Binding a bacterial carrier domain with a helical minibinder

The surface this binder covers is a mostly helical face of a bacterial carrier domain-containing protein, where hydrophobic side chains lie among loops and charged residues. The binder is a minibinder of 90 residues.

Target sequence: MNDFERPIIEYISIMAAETGAAPVVRDTPLLEIGLLDSISLVKLVHFLEERFKISIPDTEIRAELFESPAKLASYVSRRAAQPA

Starting binder sequence: SSFEEQIAESERRIPELAAQLEEVGAEAKVETAKAEAEAAEEEDPEEGRRRVARVRRRNFERFVLKLHGILDNSLLKKRLKRRIAAGESN

The predicted pose of the binder on its target:
């Protein structure tokens, strides 16, 4: 588990616990289990931007990005490697 | 200056924009509940799961489009995200 996956999985698992859902793992299908509705999506994006000091362009907020914690962590890792 | 006017305008619009996003979310919940009821009537559990998954993906994409259409100002976008993350969407 890389340096980006662990914090992302921990945060999403906290979100899941607030709704009574089980903790997530790296391959959990986030869109299919209903964790990422309107408000939770905004909270997750804000967490990523603050925790990893990145800015996610609105045009890059797409469904394929949030399919699993592993895919999200891969995107965040690439974003963090590209200074503004 | 127009800078002070932009700040005052964003403060007036943020509650309205947050309410619009909450309304889209509430509509999405109704559509998901309908899909869950239809899935419960399916004899094939996998077809029921696929029905709900399609609706949830569609609702996610619709919400993102609404968010893009509302946020035409980077300052307003940033303040709206902070307000929602702080749980002040009342």
């Amino acid at each position: 588990m890389n340096d980006f996956e662990r914090p992302i999985i921990e945060y999403i698992s906290i979100m899941a616990a607030e709704t009574g859902a089980a903790p997530v793992v790296r391959d959990t299908p986030l869109l299919e289990i209903g964790l990422l509705d309107s408000i939770s999506l905004v909270k997750l994006v804000h967490f990523l931007e603050e925790r990893f000091k990145i800015s996610i362009p609105d045009t890059e907020i797409r469904a394929e990005l949030f399919e699993s914690p592993a895919k999200l962590a891969s995107y965040v890792s690439r974003r963090a490697a590209q200074p503004a | 200056s127009s800078f002070e006017e932009q700040i005052a305008e964003s403060e007036r619009r943020i509650p309205e924009l947050a309410a619009q996003l909450e309304e889209v979310g509430a509509e999405a919940k109704v559509e998901t509940a309908k899909a869950e009821a239809e899935a419960a009537e399916e004899e094939d559990p996998e077809e029921g799961r696929r029905r709900v998954a399609r609706v949830r993906r569609r609702n996610f994409e619709r919400f993102v489009l609404k968010l893009h259409g509302i946020l035409d100002n980077s300052l307003l976008k940033k303040r709206l995200k902070r307000r929602i993350a702080a749980g002040e969407s009342n």

All structures and outcomes here are model predictions, and experiments might show something different.

At the start, the binder's second helix lays F60 against target L31, L36, L41, R62, A63 and F66, with binder F63 and V64 on neighbouring parts of that surface. Its third helix covers target I39, V42 and H46. Around the edge, binder R57, K77 and K81 form salt bridges with target E67, D58 and E49, respectively. Each mutant is built on, and compared with, the best design so far, called the reference.

Introduced into this binder, E61A is predicted to be neutral for binding. The glutamate, in the second helix, only grazes target A63, so there is little contact to lose. The mutant has no reliable modelled pose, leaving the alanine's contacts unknown. The reference stays.

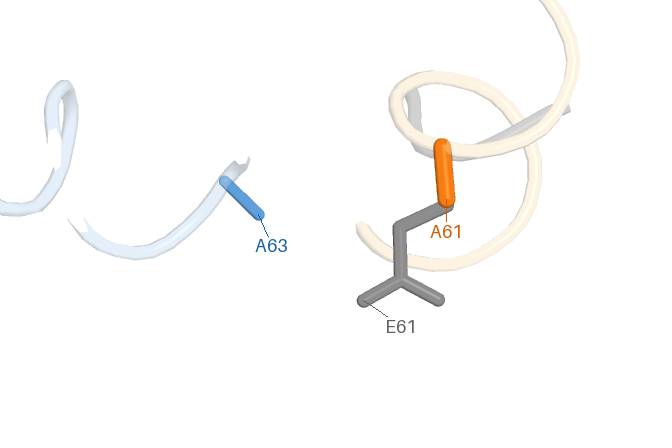
E61A near target A63, with the old side chain in gray, the new one in orange and target residues in blue. Throughout, dashed lines are the polar contacts of just the one model drawn; the text follows the consensus of the predictions, so the two can differ.

Compared with the reference, the binder carrying E61V shows a predicted loss of affinity. Valine replaces the same glutamate with a branched hydrocarbon that is less suited to helices. That may contribute, but the mutant cannot be placed confidently on the target, so the cause is uncertain. Glutamate is kept.

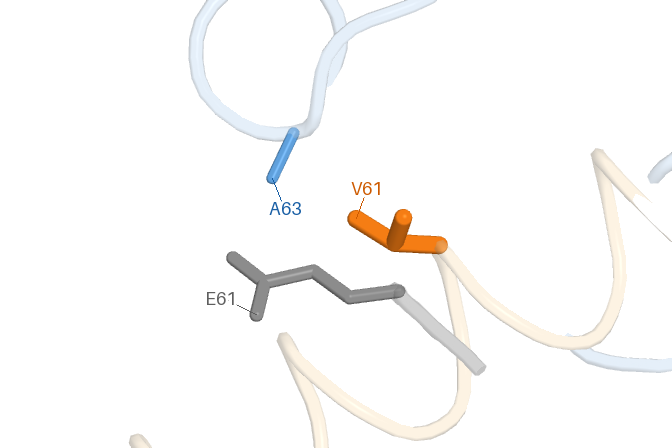
E61V on the binder, beside target A63.

Now consider E61L. It is predicted to hurt binding, again without a trustworthy pose. Leucine suits helices well, so helix preference cannot explain both losses. Since alanine is tolerated, a possible reading is that this peripheral site near target A63 disfavours larger hydrophobic groups. The substitution is dropped.

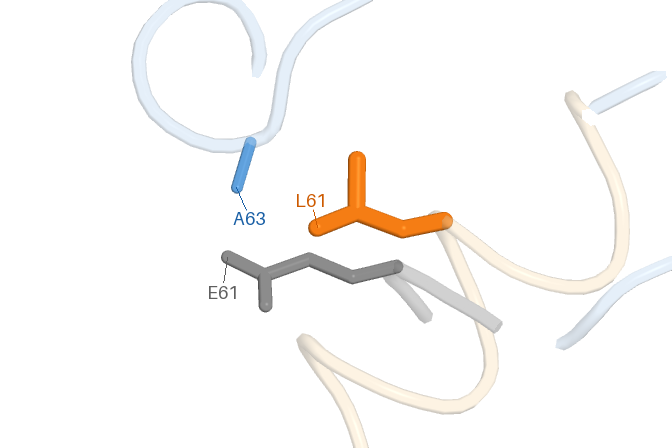
E61L and the nearby target residue A63.

A53S is a neutral change for predicted binding. This alanine in the second helix rests against target E32. Serine adds a hydroxyl with little extra bulk, but the pose is too uncertain to tell whether it finds a partner. Alanine stays.

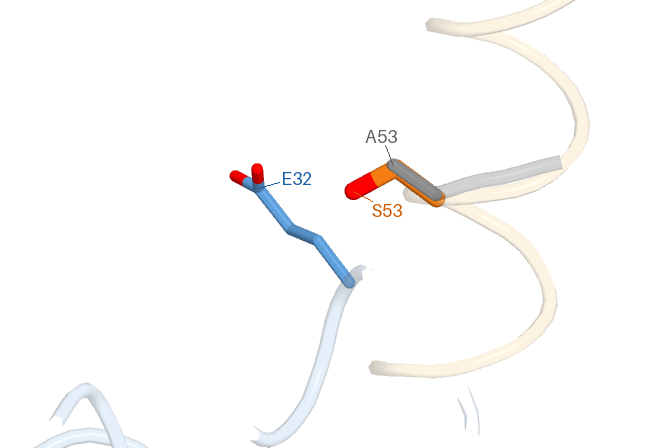
A53S next to target E32.

Against the reference, the binder carrying E22R+H68N shows a gain in predicted affinity. In the first helix, E22 hardly reaches target I39, whereas arginine packs against it, presumably using its long aliphatic stem. In the second helix, H68 lies against target D58 and hydrogen-bonds to its backbone, while asparagine only brushes D58 and I61. The new packing could explain the gain, but neither substitution is tested alone. Both enter the reference.

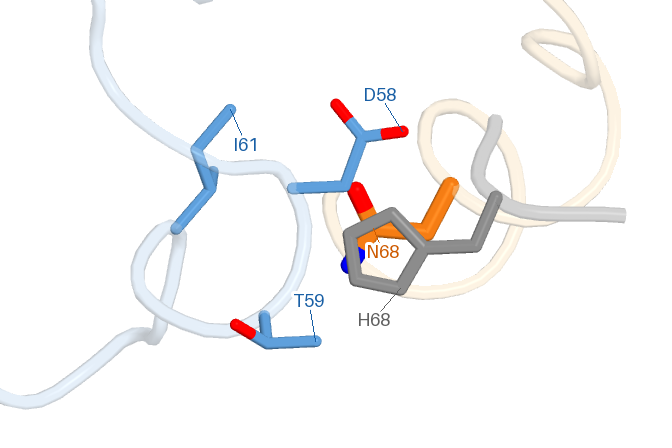
The H68N substitution, with target D58, T59 and I61.

Let's look at G25N. It is predicted to help binding greatly. Glycine, in the first helix, has no side chain and makes only a glancing contact with target S38. Asparagine packs against target D37 and S38 and hydrogen-bonds to both, including the backbone of S38. Its short amide can both donate and accept hydrogen bonds, which likely suits this polar spot where a target loop enters a helix. N25 is carried forward.

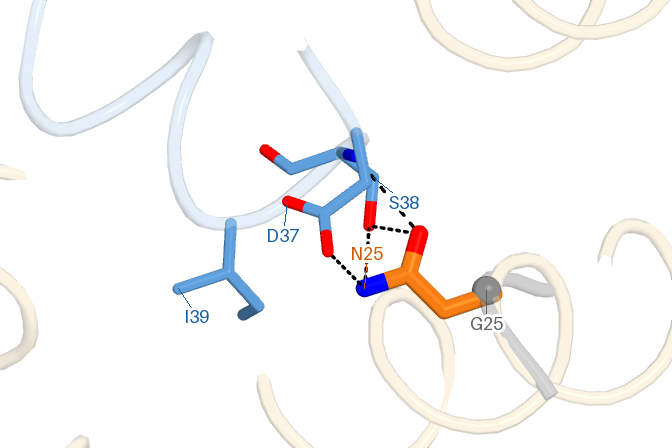
G25N alongside target D37, S38 and I39.

Introduced into this binder, F63I is a large setback for predicted binding. In the current reference, this second-helix phenylalanine lies across target L36, D37 and S38. Isoleucine keeps D37 and S38 but misses L36. Other contacts go too: binder L21 with target I39, binder R56 with target E32, and binder K77's hydrogen bond to the backbone of target I56. The broad ring may help seat the whole binder, and it is retained.

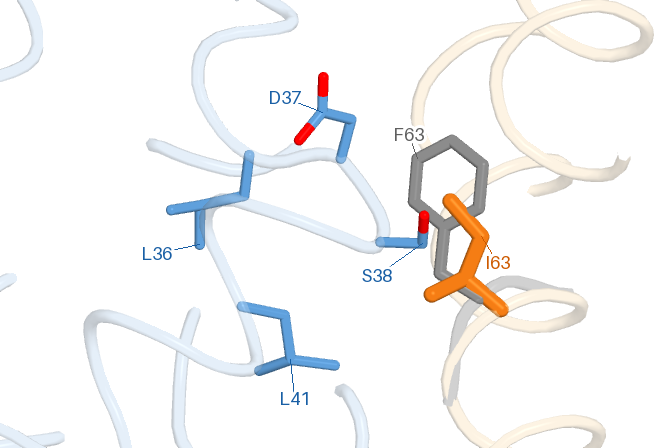
F63I among target L36, D37, S38 and L41.

Relative to the reference, the binder carrying L67V gains predicted affinity. Leucine in the second helix contacts target L41 and V42; the shorter valine keeps both and adds S38. A compact side chain may let the helix settle more comfortably here. The gain comes although binder R22 stops packing against target I39, N25 stops packing against S38, and K77 loses its backbone hydrogen bond to I56. V67 joins the reference.

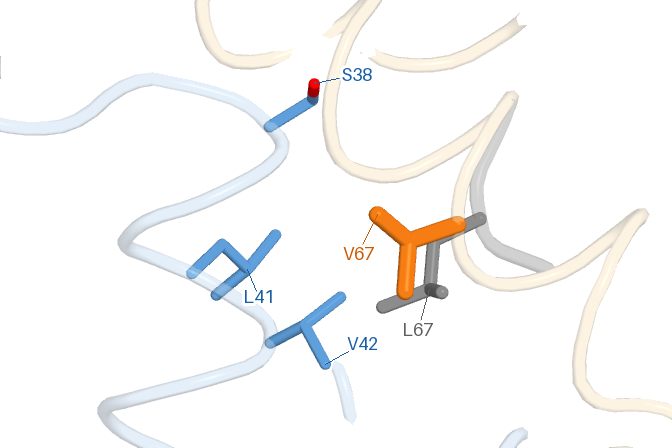
L67V facing target S38, L41 and V42.

Consider F63I again, now with V67 present. It is predicted to hurt binding. Isoleucine once more fails to reach target L36, and binder V67 loses target V42. New packing of binder V24 and N25 against target S38, and of binder E61 against target A63, evidently does not compensate. Losing L36 is common to both backgrounds, which suggests that the ring's reach matters. F63 stays.

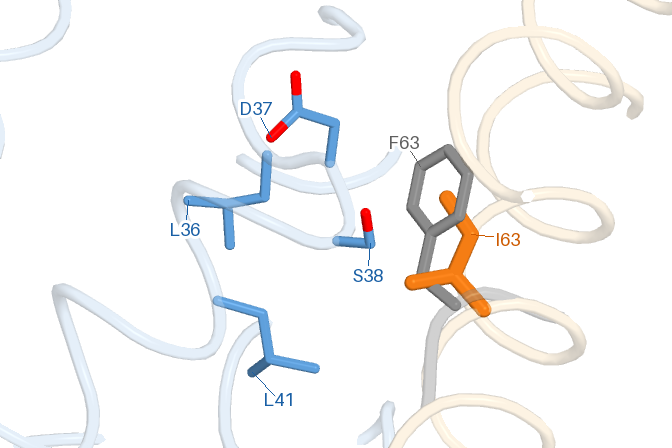
F63I in the binder carrying V67, with target L36, D37, S38 and L41.

L21I+N68Q is a major setback for predicted binding. Binder L21, in the first helix, packs against target S38 and I39 and hydrogen-bonds to S38 through its own backbone. Isoleucine preserves the packing but not the bond. Binder N68 by now hydrogen-bonds to the backbone of target I61, as does the longer glutamine. Elsewhere, binder D72 comes close to target D58, putting negative charges together, and binder R56 leaves target G34. The lost bond and the repulsion are plausible costs, but blame cannot be divided between the substitutions. Neither is kept.

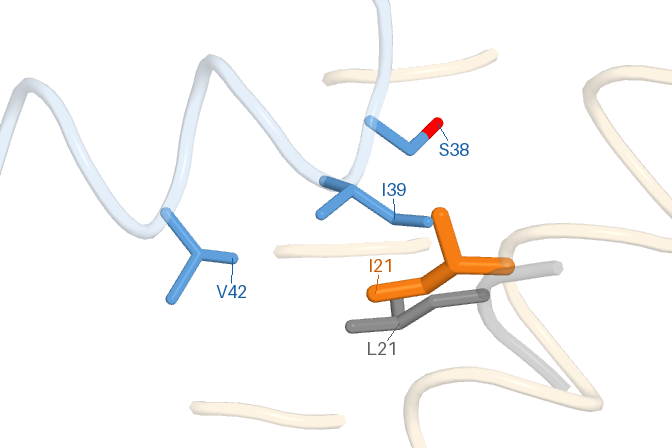
The L21I substitution, with target S38, I39 and V42.

Compared with the reference, the binder carrying P15G shows essentially no change in predicted affinity. Neither proline nor glycine at this first-helix position makes a lasting contact with the target, which may be why such different backbone flexibility matters so little. Proline remains.

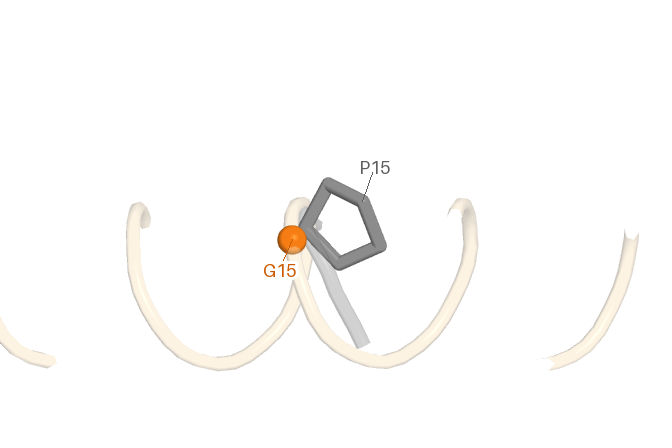
P15G, with no target residue close enough to draw.

Let's turn to L71T. It is predicted to help binding greatly. This leucine sits in the loop after the second helix and only skims target D58, and threonine makes no persistent target contact. The interface changes elsewhere: binder R22 regains target I39, binder V64 packs against target L41, and binder K81 switches its salt bridge from target E49 to D58. The effect thus appears indirect, perhaps because a smaller, more polar loop residue lets the helices shift. T71 is carried forward.

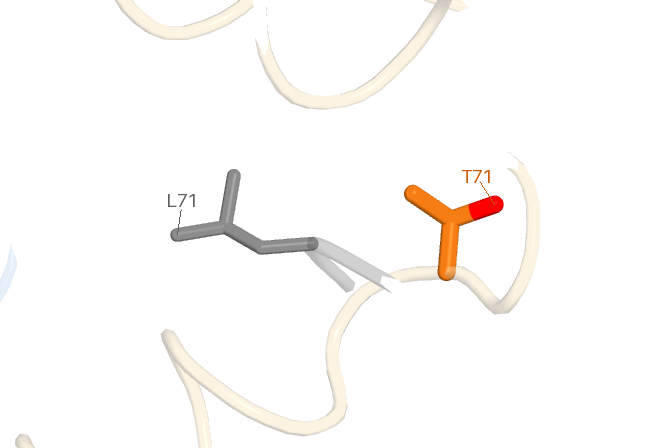
L71T, with the old binder laid onto the new pose and no target residue near enough to draw.

Introduced into this binder, L21N is a severe setback for predicted binding. Asparagine hydrogen-bonds to target S38 but gives up leucine's packing against S38 and I39. Binder R22 also loses I39, and binder N25 loses its hydrogen bonds to target D37 and the S38 backbone, while binder N68 gains packing against target D58. Leucine probably positions the first helix for its neighbours' contacts. The earlier isoleucine mutant hints that shape matters as well as hydrophobicity, though it also carries N68Q. L21 stays.

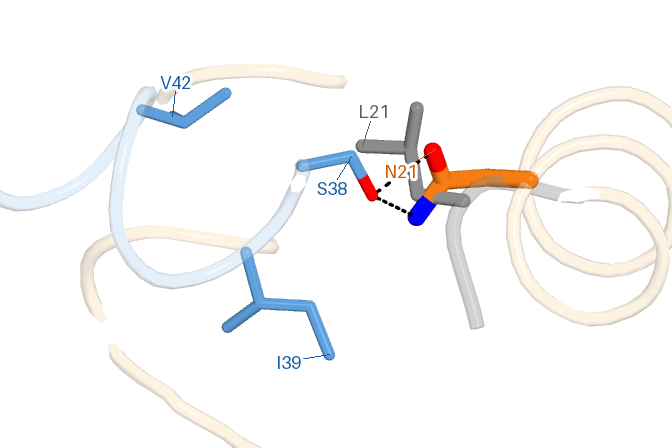
L21N beside target S38, I39 and V42.

Against the reference, the binder carrying A53G+F63L loses predicted affinity. Glycine removes the methyl group that rests on target E32, leaving only a faint contact. Leucine, like isoleucine before it, touches target D37 and S38 but not L36. Binder R22, V64 and V67 lose target I39, L41 and V42, respectively, while N25, E61 and V64 pick up target S38, A63 and R62. This fits a preference for the ring at position 63, although glycine may share the blame. Both substitutions are dropped.

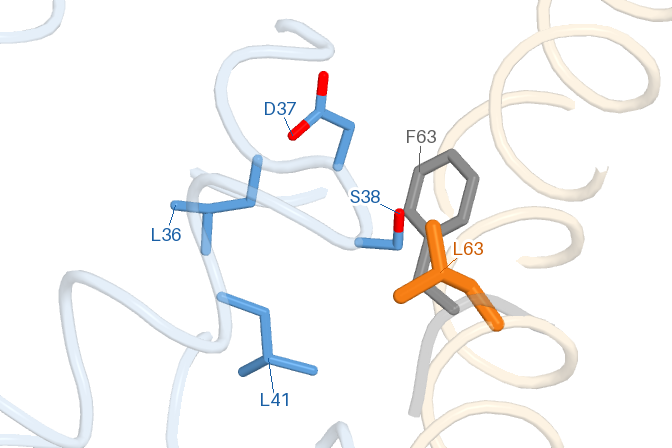
The F63L substitution, with target L36, D37, S38 and L41.

Now take R57T+K81R. It leaves predicted binding about the same. In the second helix, R57 packs against target L31 and E67 and forms salt bridges with E32 and E67; threonine keeps only the L31 contact. In the third helix, arginine reproduces K81's packing against target V42 and its salt bridge with D58. The R57 bridges may be worth little because water competes for such charges, though the substitutions could also offset each other. The reference is unchanged.

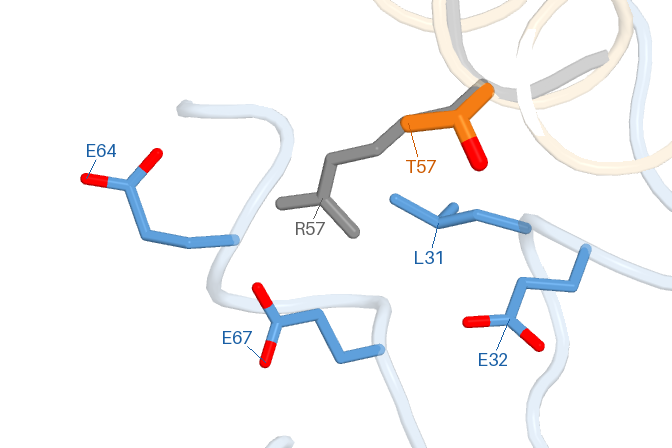
The R57T substitution, with target L31, E32, E64 and E67.

R82Y is neutral for predicted binding. This third-helix arginine scarcely meets target H46, whereas tyrosine packs against it, and binder N68 gains packing against target D58. The added contacts bring no clear benefit, so R82 stays.

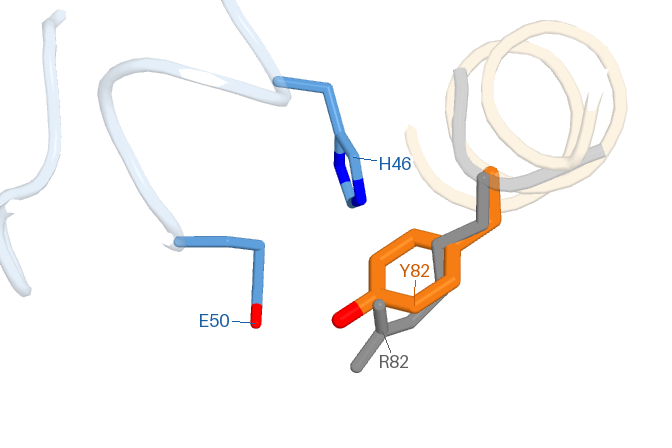
R82Y near target H46 and E50.

The best design overall carries E22R+G25N+L67V+H68N+L71T. It is predicted to bind far better than the starting binder, and its interface is modelled with confidence.

Final binder sequence: SSFEEQIAESERRIPELAAQLREVNAEAKVETAKAEAEAAEEEDPEEGRRRVARVRRRNFERFVLKVNGITDNSLLKKRLKRRIAAGESN

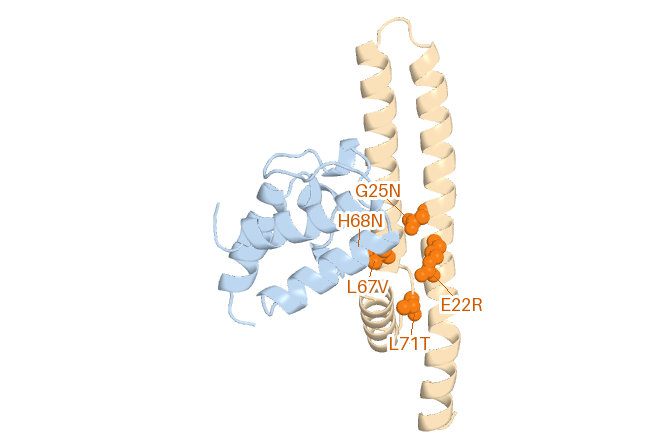
The whole final complex, with the target in pale blue, the binder in pale orange and side chains that differ from the start as orange spheres.

For this target, the predictions favor a hydrophobic centre with well-fitted shapes. Binder F60, never varied here, covers target L31, L36, L41, A63 and F66. Phenylalanine at binder position 63 reaches target L36, compact valines at 64 and 67 meet target L41, and I84 covers target I39, V42 and K43. From the first helix, the predictions favor leucine at 21 against target S38 and I39, and an asparagine amide at 25 to hydrogen-bond with target D37 and S38.

At the rim, the favored design places R22 against target I39, N68 against the backbone of target D58 and I61, and positive side chains at 77 and 81 beside D58, with threonine preferred to leucine in the loop at 71. The predictions argue against aliphatic replacements for binder F63, a small polar residue at 21, valine or leucine at 61, and possibly an acidic side chain close to target D58.